Target, the divalent-cation tolerance protein CutA from unclassified Candidatus Micrarchaeota: MLLIFSTFPSKKEAEAPAENAVKKGLAKCANIFPCSSIYKWKGKIQNEKEWVLELKASEKKYAEIESLLLKSHPYELPAIYAIKAERISGKFNAWIRD

Starting antibody Fv (each chain numbered sequentially; H: marks heavy-chain and L: light-chain residues, while target residues have no prefix): VH: QVQLVQSGAEVKKPGSSVKVSCKASGYSLSGDLLHWVRQAPGQGLEWIGWIYALNDFTEYNEKFKGKATITADESTNTAYMELSSLRSEDTAVYYCARDLDKRGLYYWGQGTLVTVSS VL: DIQMTQSPSTLSASVGDRVTITCRSSQSLYNRLRQNRLEWYQQKPGKAPKLLIYKISNLASGVPARFSGSGSGTEFTLTISSLQPDDFATYYCFQTYSKPFTFGQGTKVEVK

All structures and outcomes here were computed, so each verdict reflects a prediction and not a measurement.

Round 1. The sequence containing L:R34I was predicted to bind more tightly than the starting design. In CDR-L1, L:Arg34 had lain against the target's Pro9 and Tyr75 and formed a salt bridge with Glu13. Isoleucine kept only the Tyr75 contact, while L:Arg37 gained a hydrogen bond to the Pro74 backbone and several CDR-H2 contacts rearranged. A compact hydrophobic side chain may have let the loop settle better around Tyr75. This design became the reference.

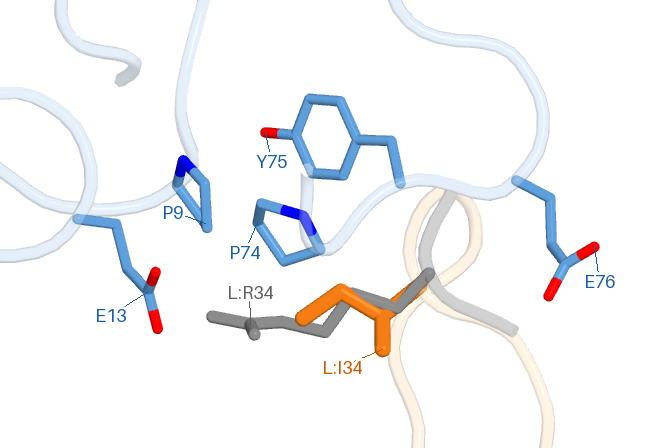
L:R34I beside target Pro9, Glu13, Pro74, Tyr75 and Glu76, with the old side chain gray, the new one orange and target residues blue. Throughout, dashed lines are the polar contacts of just the one model drawn; the text follows the consensus of the predictions, so the two can differ.

Round 2. With L:L33K in place, predicted binding rose. Lysine preserved this CDR-L1 leucine's contact with Tyr75 and its backbone hydrogen bond with Glu76. It also reached Tyr39 and formed salt bridges with Glu48 and Glu50. A long aliphatic stem with a positive tip appeared to suit this patch of aromatic rings and acids. The mutation joined L:R34I in the reference.

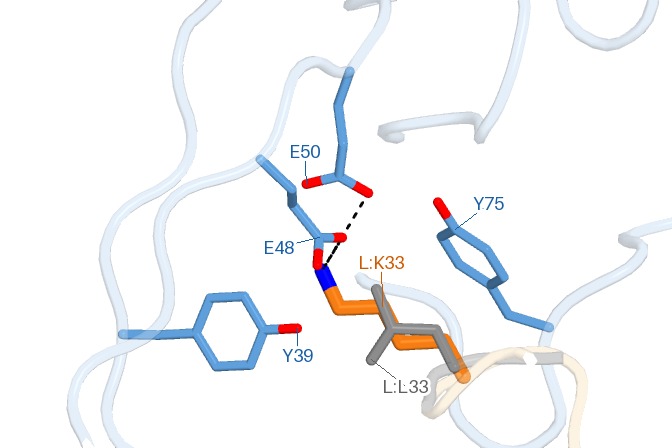
L:L33K with target Tyr39, Glu48, Glu50 and Tyr75.

Round 3. H:D32T rendered the binder neither more nor less potent in the prediction. Threonine gave up the CDR-H1 salt bridge to Lys71, and H:Lys102 lost its hydrogen bond to the Leu70 backbone. The ion pair apparently added little, perhaps because pairing the charges barely repaid the cost of taking them out of water. The reference was unchanged.

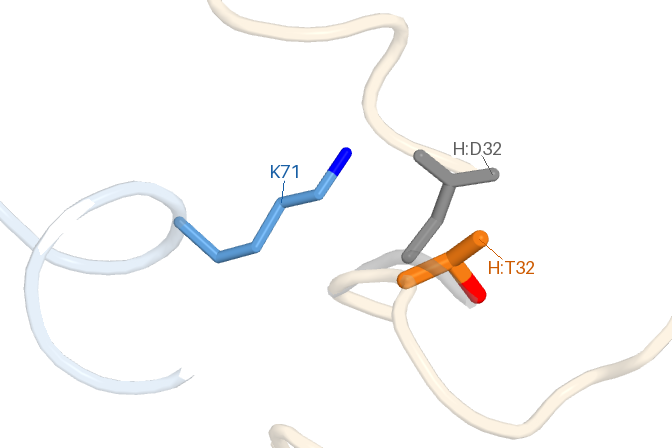
H:D32T with target Lys71.

Round 4. When the binder carried L:R37N, its predicted affinity fell sharply. In the reference, L:Arg37 of CDR-L1 both hydrogen-bonded to the Pro74 backbone and paired with Glu76. The shorter, neutral asparagine held no lasting contact, and L:Ile34 also came away from Pro74. This suggested that the arginine anchored CDR-L1 to that target loop. The mutation was dropped.

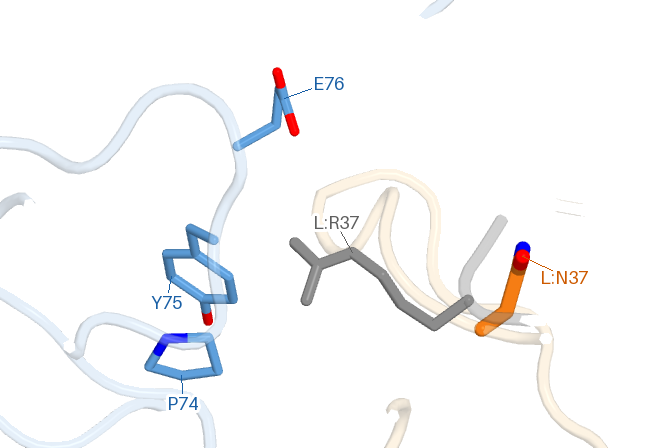
L:R37N with target Pro74, Tyr75 and Glu76.

Round 5. With H:L33A + L:R37E in place, the binder was predicted to underperform the reference by a wide margin. No reliable pose emerged, so the new contacts could not be read. H:Leu33 in CDR-H1 had only grazed Lys71, whereas glutamate at L:37 would put a negative charge where arginine had paired with Glu76. Repulsion was a plausible cause, though the two effects could not be separated. Neither mutation was kept.

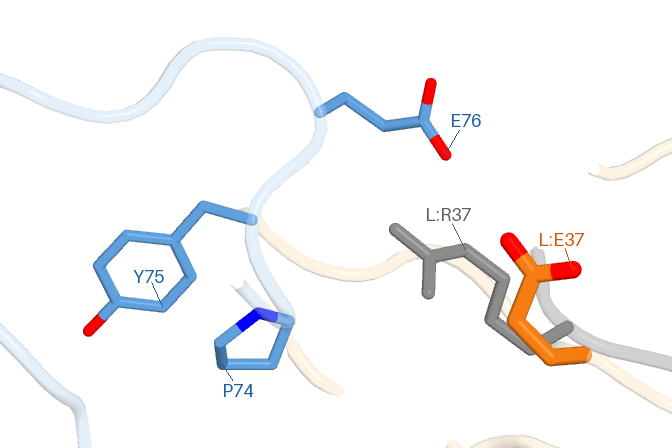
L:R37E with target Pro74, Tyr75 and Glu76.

Round 6. The sequence containing L:K33R was modelled as binding with about unchanged tightness. Arginine retained the contacts with Tyr39, Tyr75, Glu50 and the Glu76 backbone, but not the Glu48 salt bridge. Either long, basic side chain seemed to serve, and one acidic partner may have been enough. Lysine stayed in the reference.

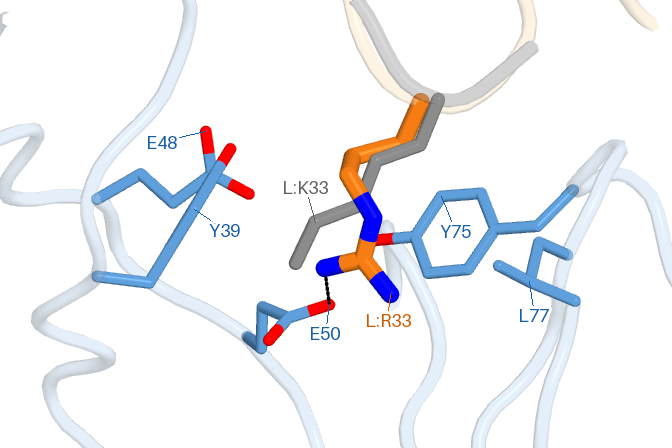
L:K33R with target Tyr39, Glu48, Glu50, Tyr75 and Leu77.

Round 7. With H:L54V in place, computed binding stayed level. This CDR-H2 leucine had only brushed Ser67, and the smaller valine made no persistent contact, so there was probably little to lose. The mutation was not carried forward.

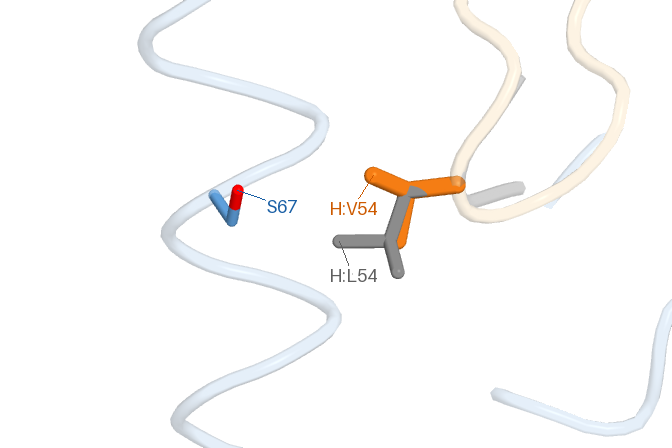
H:L54V with target Ser67.

Round 8. H:L33Y + L:K33Y rendered the binder far less potent in the prediction, and the complex could not be placed with confidence. Tyrosine at L:33 removed the charge that had paired with Glu48 and Glu50, while tyrosine at H:33 added bulk near Lys71. Either or both could have been responsible, and both were discarded.

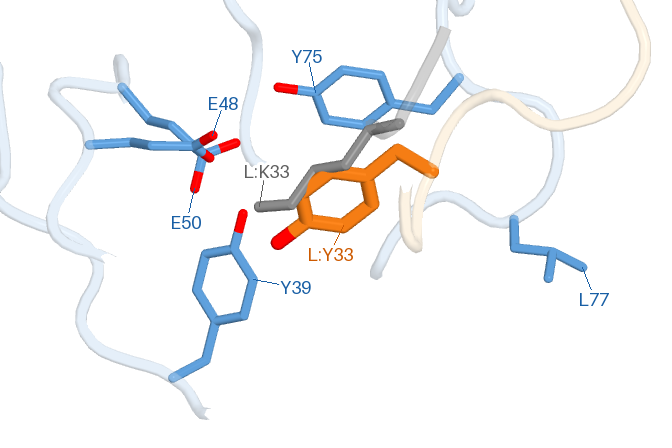
L:K33Y with target Tyr39, Glu48, Glu50, Tyr75 and Leu77.

Round 9. When the binder carried L:R37Y, its expected affinity fell. Tyrosine merely skimmed Pro74, Tyr75 and Glu76, replacing neither of arginine's polar bonds. A new hydrogen bond from H:Lys102 to the Tyr75 backbone evidently did not compensate. Size alone seemed insufficient at L:37, and arginine was retained.

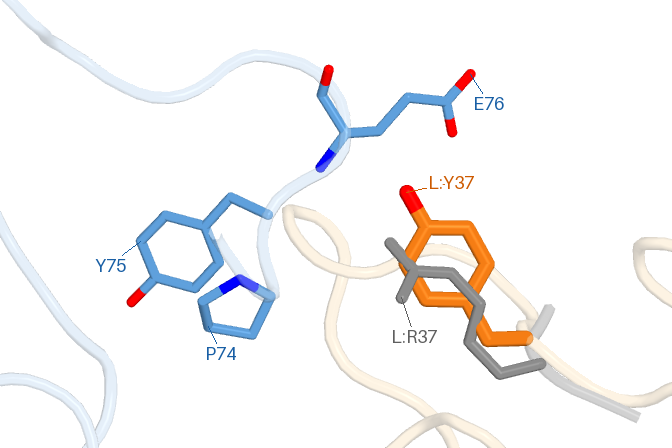
L:R37Y with target Pro74, Tyr75 and Glu76.

Round 10. With H:N55Y + L:R37Q in place, the modelled binder fell far short of the reference. In CDR-H2, H:Asn55 had touched Leu68 and made a backbone hydrogen bond to Asn20; tyrosine lay against Glu64 and Ser67 instead. L:Gln37 found no stable partner. The pose shifted, breaking the bonds from H:Gly31 and H:Asp32 to Lys71 and from H:Tyr52 to Ser67. The result fitted the earlier losses of L:Arg37, but a contribution from H:Tyr55 could not be excluded. The reference stood.

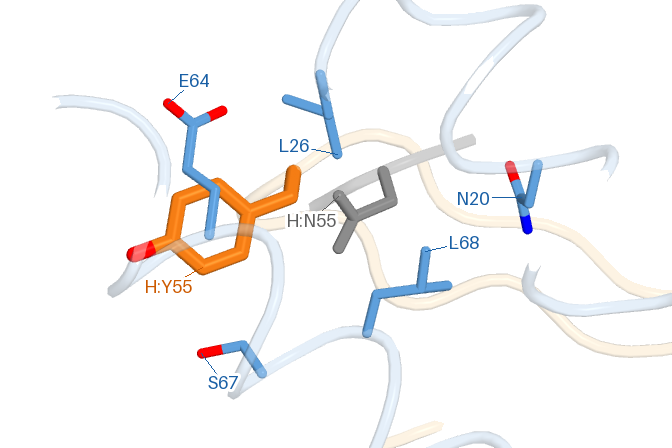
H:N55Y with target Asn20, Leu26, Glu64, Ser67 and Leu68.

Round 11. The sequence containing L:K33G was predicted to bind more loosely. Glycine kept the backbone hydrogen bond with Glu76 but lost both salt bridges and the contacts with Tyr39 and Tyr75. The side chain therefore appeared to matter beyond the main-chain bond, although added loop flexibility might also have hurt. The mutation was set aside.

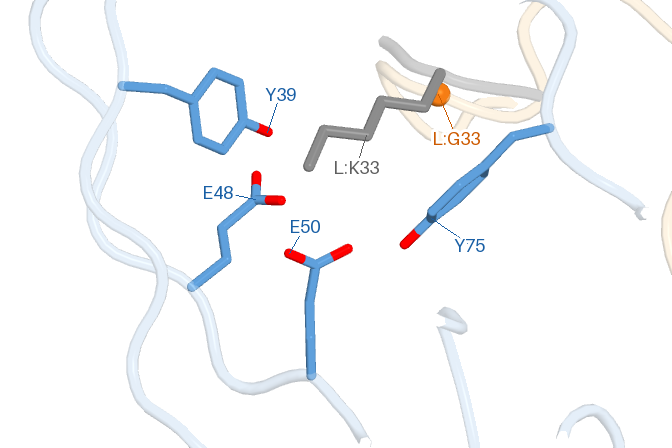
L:K33G with target Tyr39, Glu48, Glu50 and Tyr75.

Round 12. With H:G31K in place, predicted binding held level. This CDR-H1 position bonded to Lys71 through its backbone before and after, and the added side chain found no partner on the target. The reference kept glycine.

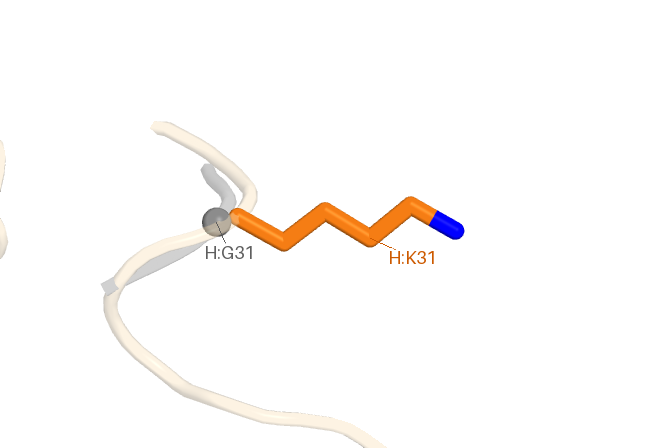
H:G31K, with no target residue near enough to be drawn.

Round 13. H:L33Q made the binder less potent in the model. Glutamine turned leucine's marginal contact with Lys71 into a hydrogen bond to that residue's backbone. However, H:Tyr52 lost its contact with Leu68, H:Lys102 its bond to Leu70, and L:Arg32 its salt bridge with Glu48. The new bond seemed to come at the expense of the fit elsewhere, and the mutation was not kept.

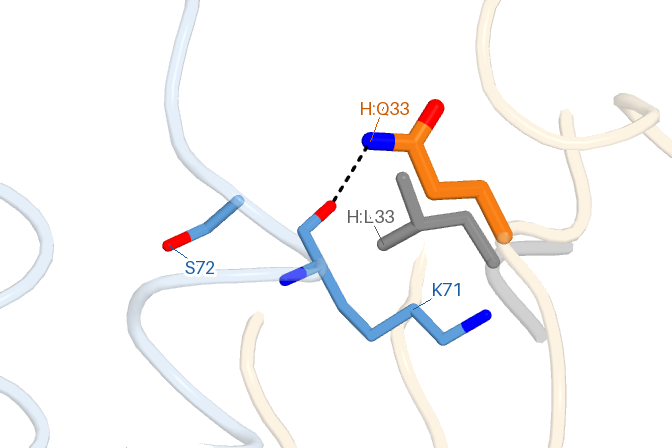
H:L33Q with target Lys71 and Ser72.

Round 14. When the binder carried L:R32E, its computed affinity dropped. L:Arg32 in CDR-L1 had rested against Trp41 and Gln46, hydrogen-bonded to Gln46 and paired with Glu48. Glutamate kept only the Trp41 contact, and its charge was probably unwelcome near Glu48. Arginine remained in the reference.

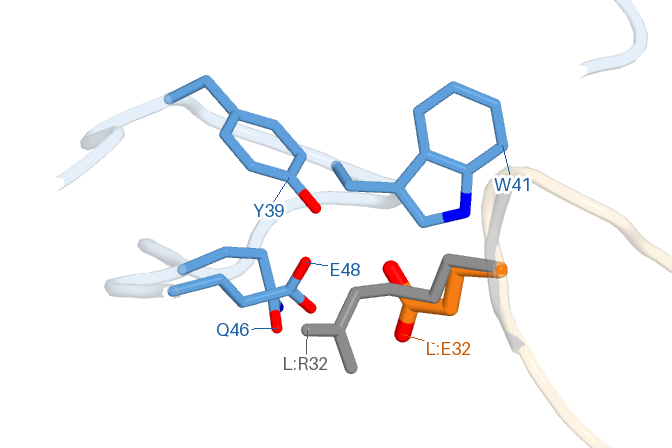
L:R32E with target Tyr39, Trp41, Gln46 and Glu48.

Round 15. With H:G31S in place, the binder was predicted to match the reference. Like lysine, serine preserved the backbone hydrogen bond to Lys71 and added nothing, consistent with a position where the side chain mattered little. It was not adopted.

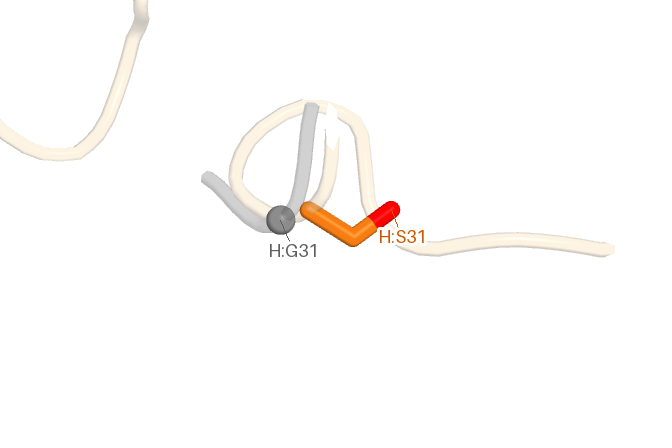
H:G31S, with no target residue close enough to show.

Round 16. The sequence containing H:N55L + L:R32Y bound more loosely in the prediction. H:Leu55 touched Leu26 and Glu64 as well as Leu68, but lacked the backbone bond to Asn20. L:Tyr32 lay against Tyr39, Trp41 and Glu48 without arginine's hydrogen bond or salt bridge. The added packing apparently did not repay the lost polar bonds, though neither mutation was tested alone. Both were dropped.

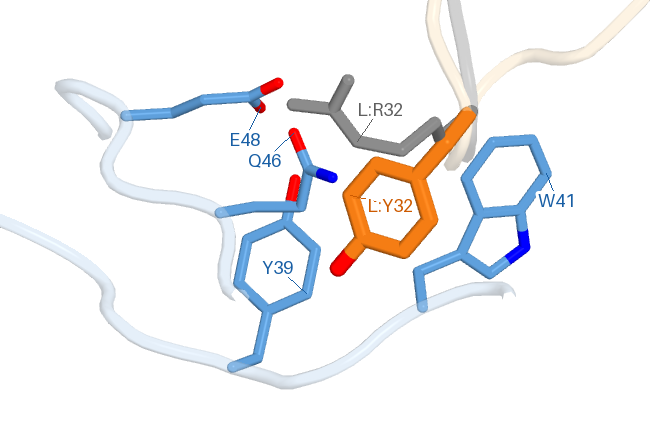
L:R32Y with target Tyr39, Trp41, Gln46 and Glu48.

Round 17. With H:N55F + L:N31H in place, predicted binding rose. H:Phe55 kept the backbone bond to Asn20 and spread from Leu68 onto Leu26, Glu64 and Ser67. In CDR-L1, L:His31 settled against Tyr75, which asparagine had scarcely reached. H:Leu33 also closed onto Lys71, and the H:Tyr52 hydrogen bond moved to the Ser67 backbone. Both new rings plausibly filled space at the interface, but their shares of the gain were unresolved. Both entered the reference.

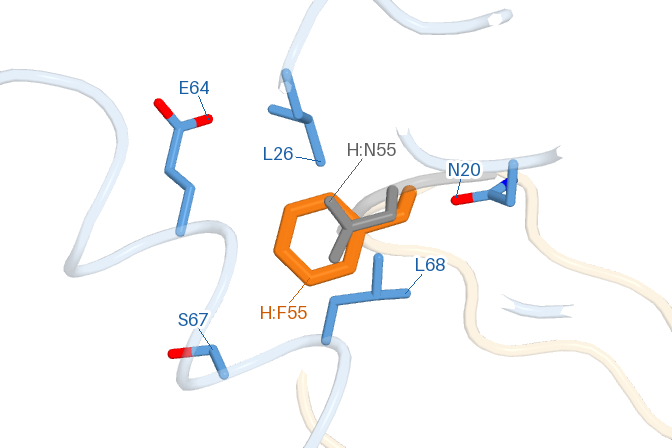
H:N55F with target Asn20, Leu26, Glu64, Ser67 and Leu68.

The best design overall carried H:N55F + L:N31H + L:L33K + L:R34I. It was predicted to bind far better than the starting design, with a confidently modelled interface.

Final sequence: VH: QVQLVQSGAEVKKPGSSVKVSCKASGYSLSGDLLHWVRQAPGQGLEWIGWIYALFDFTEYNEKFKGKATITADESTNTAYMELSSLRSEDTAVYYCARDLDKRGLYYWGQGTLVTVSS VL: DIQMTQSPSTLSASVGDRVTITCRSSQSLYHRKIQNRLEWYQQKPGKAPKLLIYKISNLASGVPARFSGSGSGTEFTLTISSLQPDDFATYYCFQTYSKPFTFGQGTKVEVK

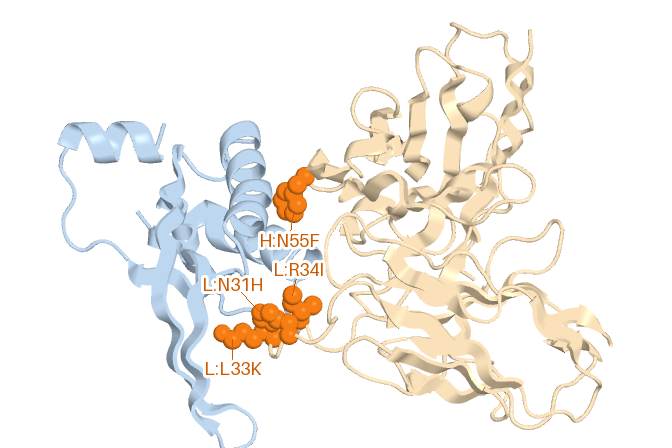
The whole final complex, with the target pale blue, the binder pale orange and the side chains that differ from the start as orange spheres.

Taken together, the predictions favored a CDR-L1 that offered long, basic side chains to the target's aromatic and acidic surface. That meant arginine at L:37 for Pro74 and Glu76, arginine at L:32 for Trp41, Gln46 and Glu48, and lysine or arginine at L:33 for Tyr39, Tyr75 and Glu50. Positive charge was not preferred everywhere, since isoleucine against Tyr75 did better than arginine at L:34.

On the heavy chain, the favored design covered the target's helices around Leu68 with aromatic rings. These were H:Tyr52 and H:Phe57, neither of which was varied, and H:Phe55, which was tested only together with L:His31. The substitutions tried at H:31, H:32 and H:54 made little difference. The predictions argued against replacing L:Arg37, putting an acid at L:32, removing the side chain at L:33, or trading H:Leu33 for glutamine to gain a hydrogen bond.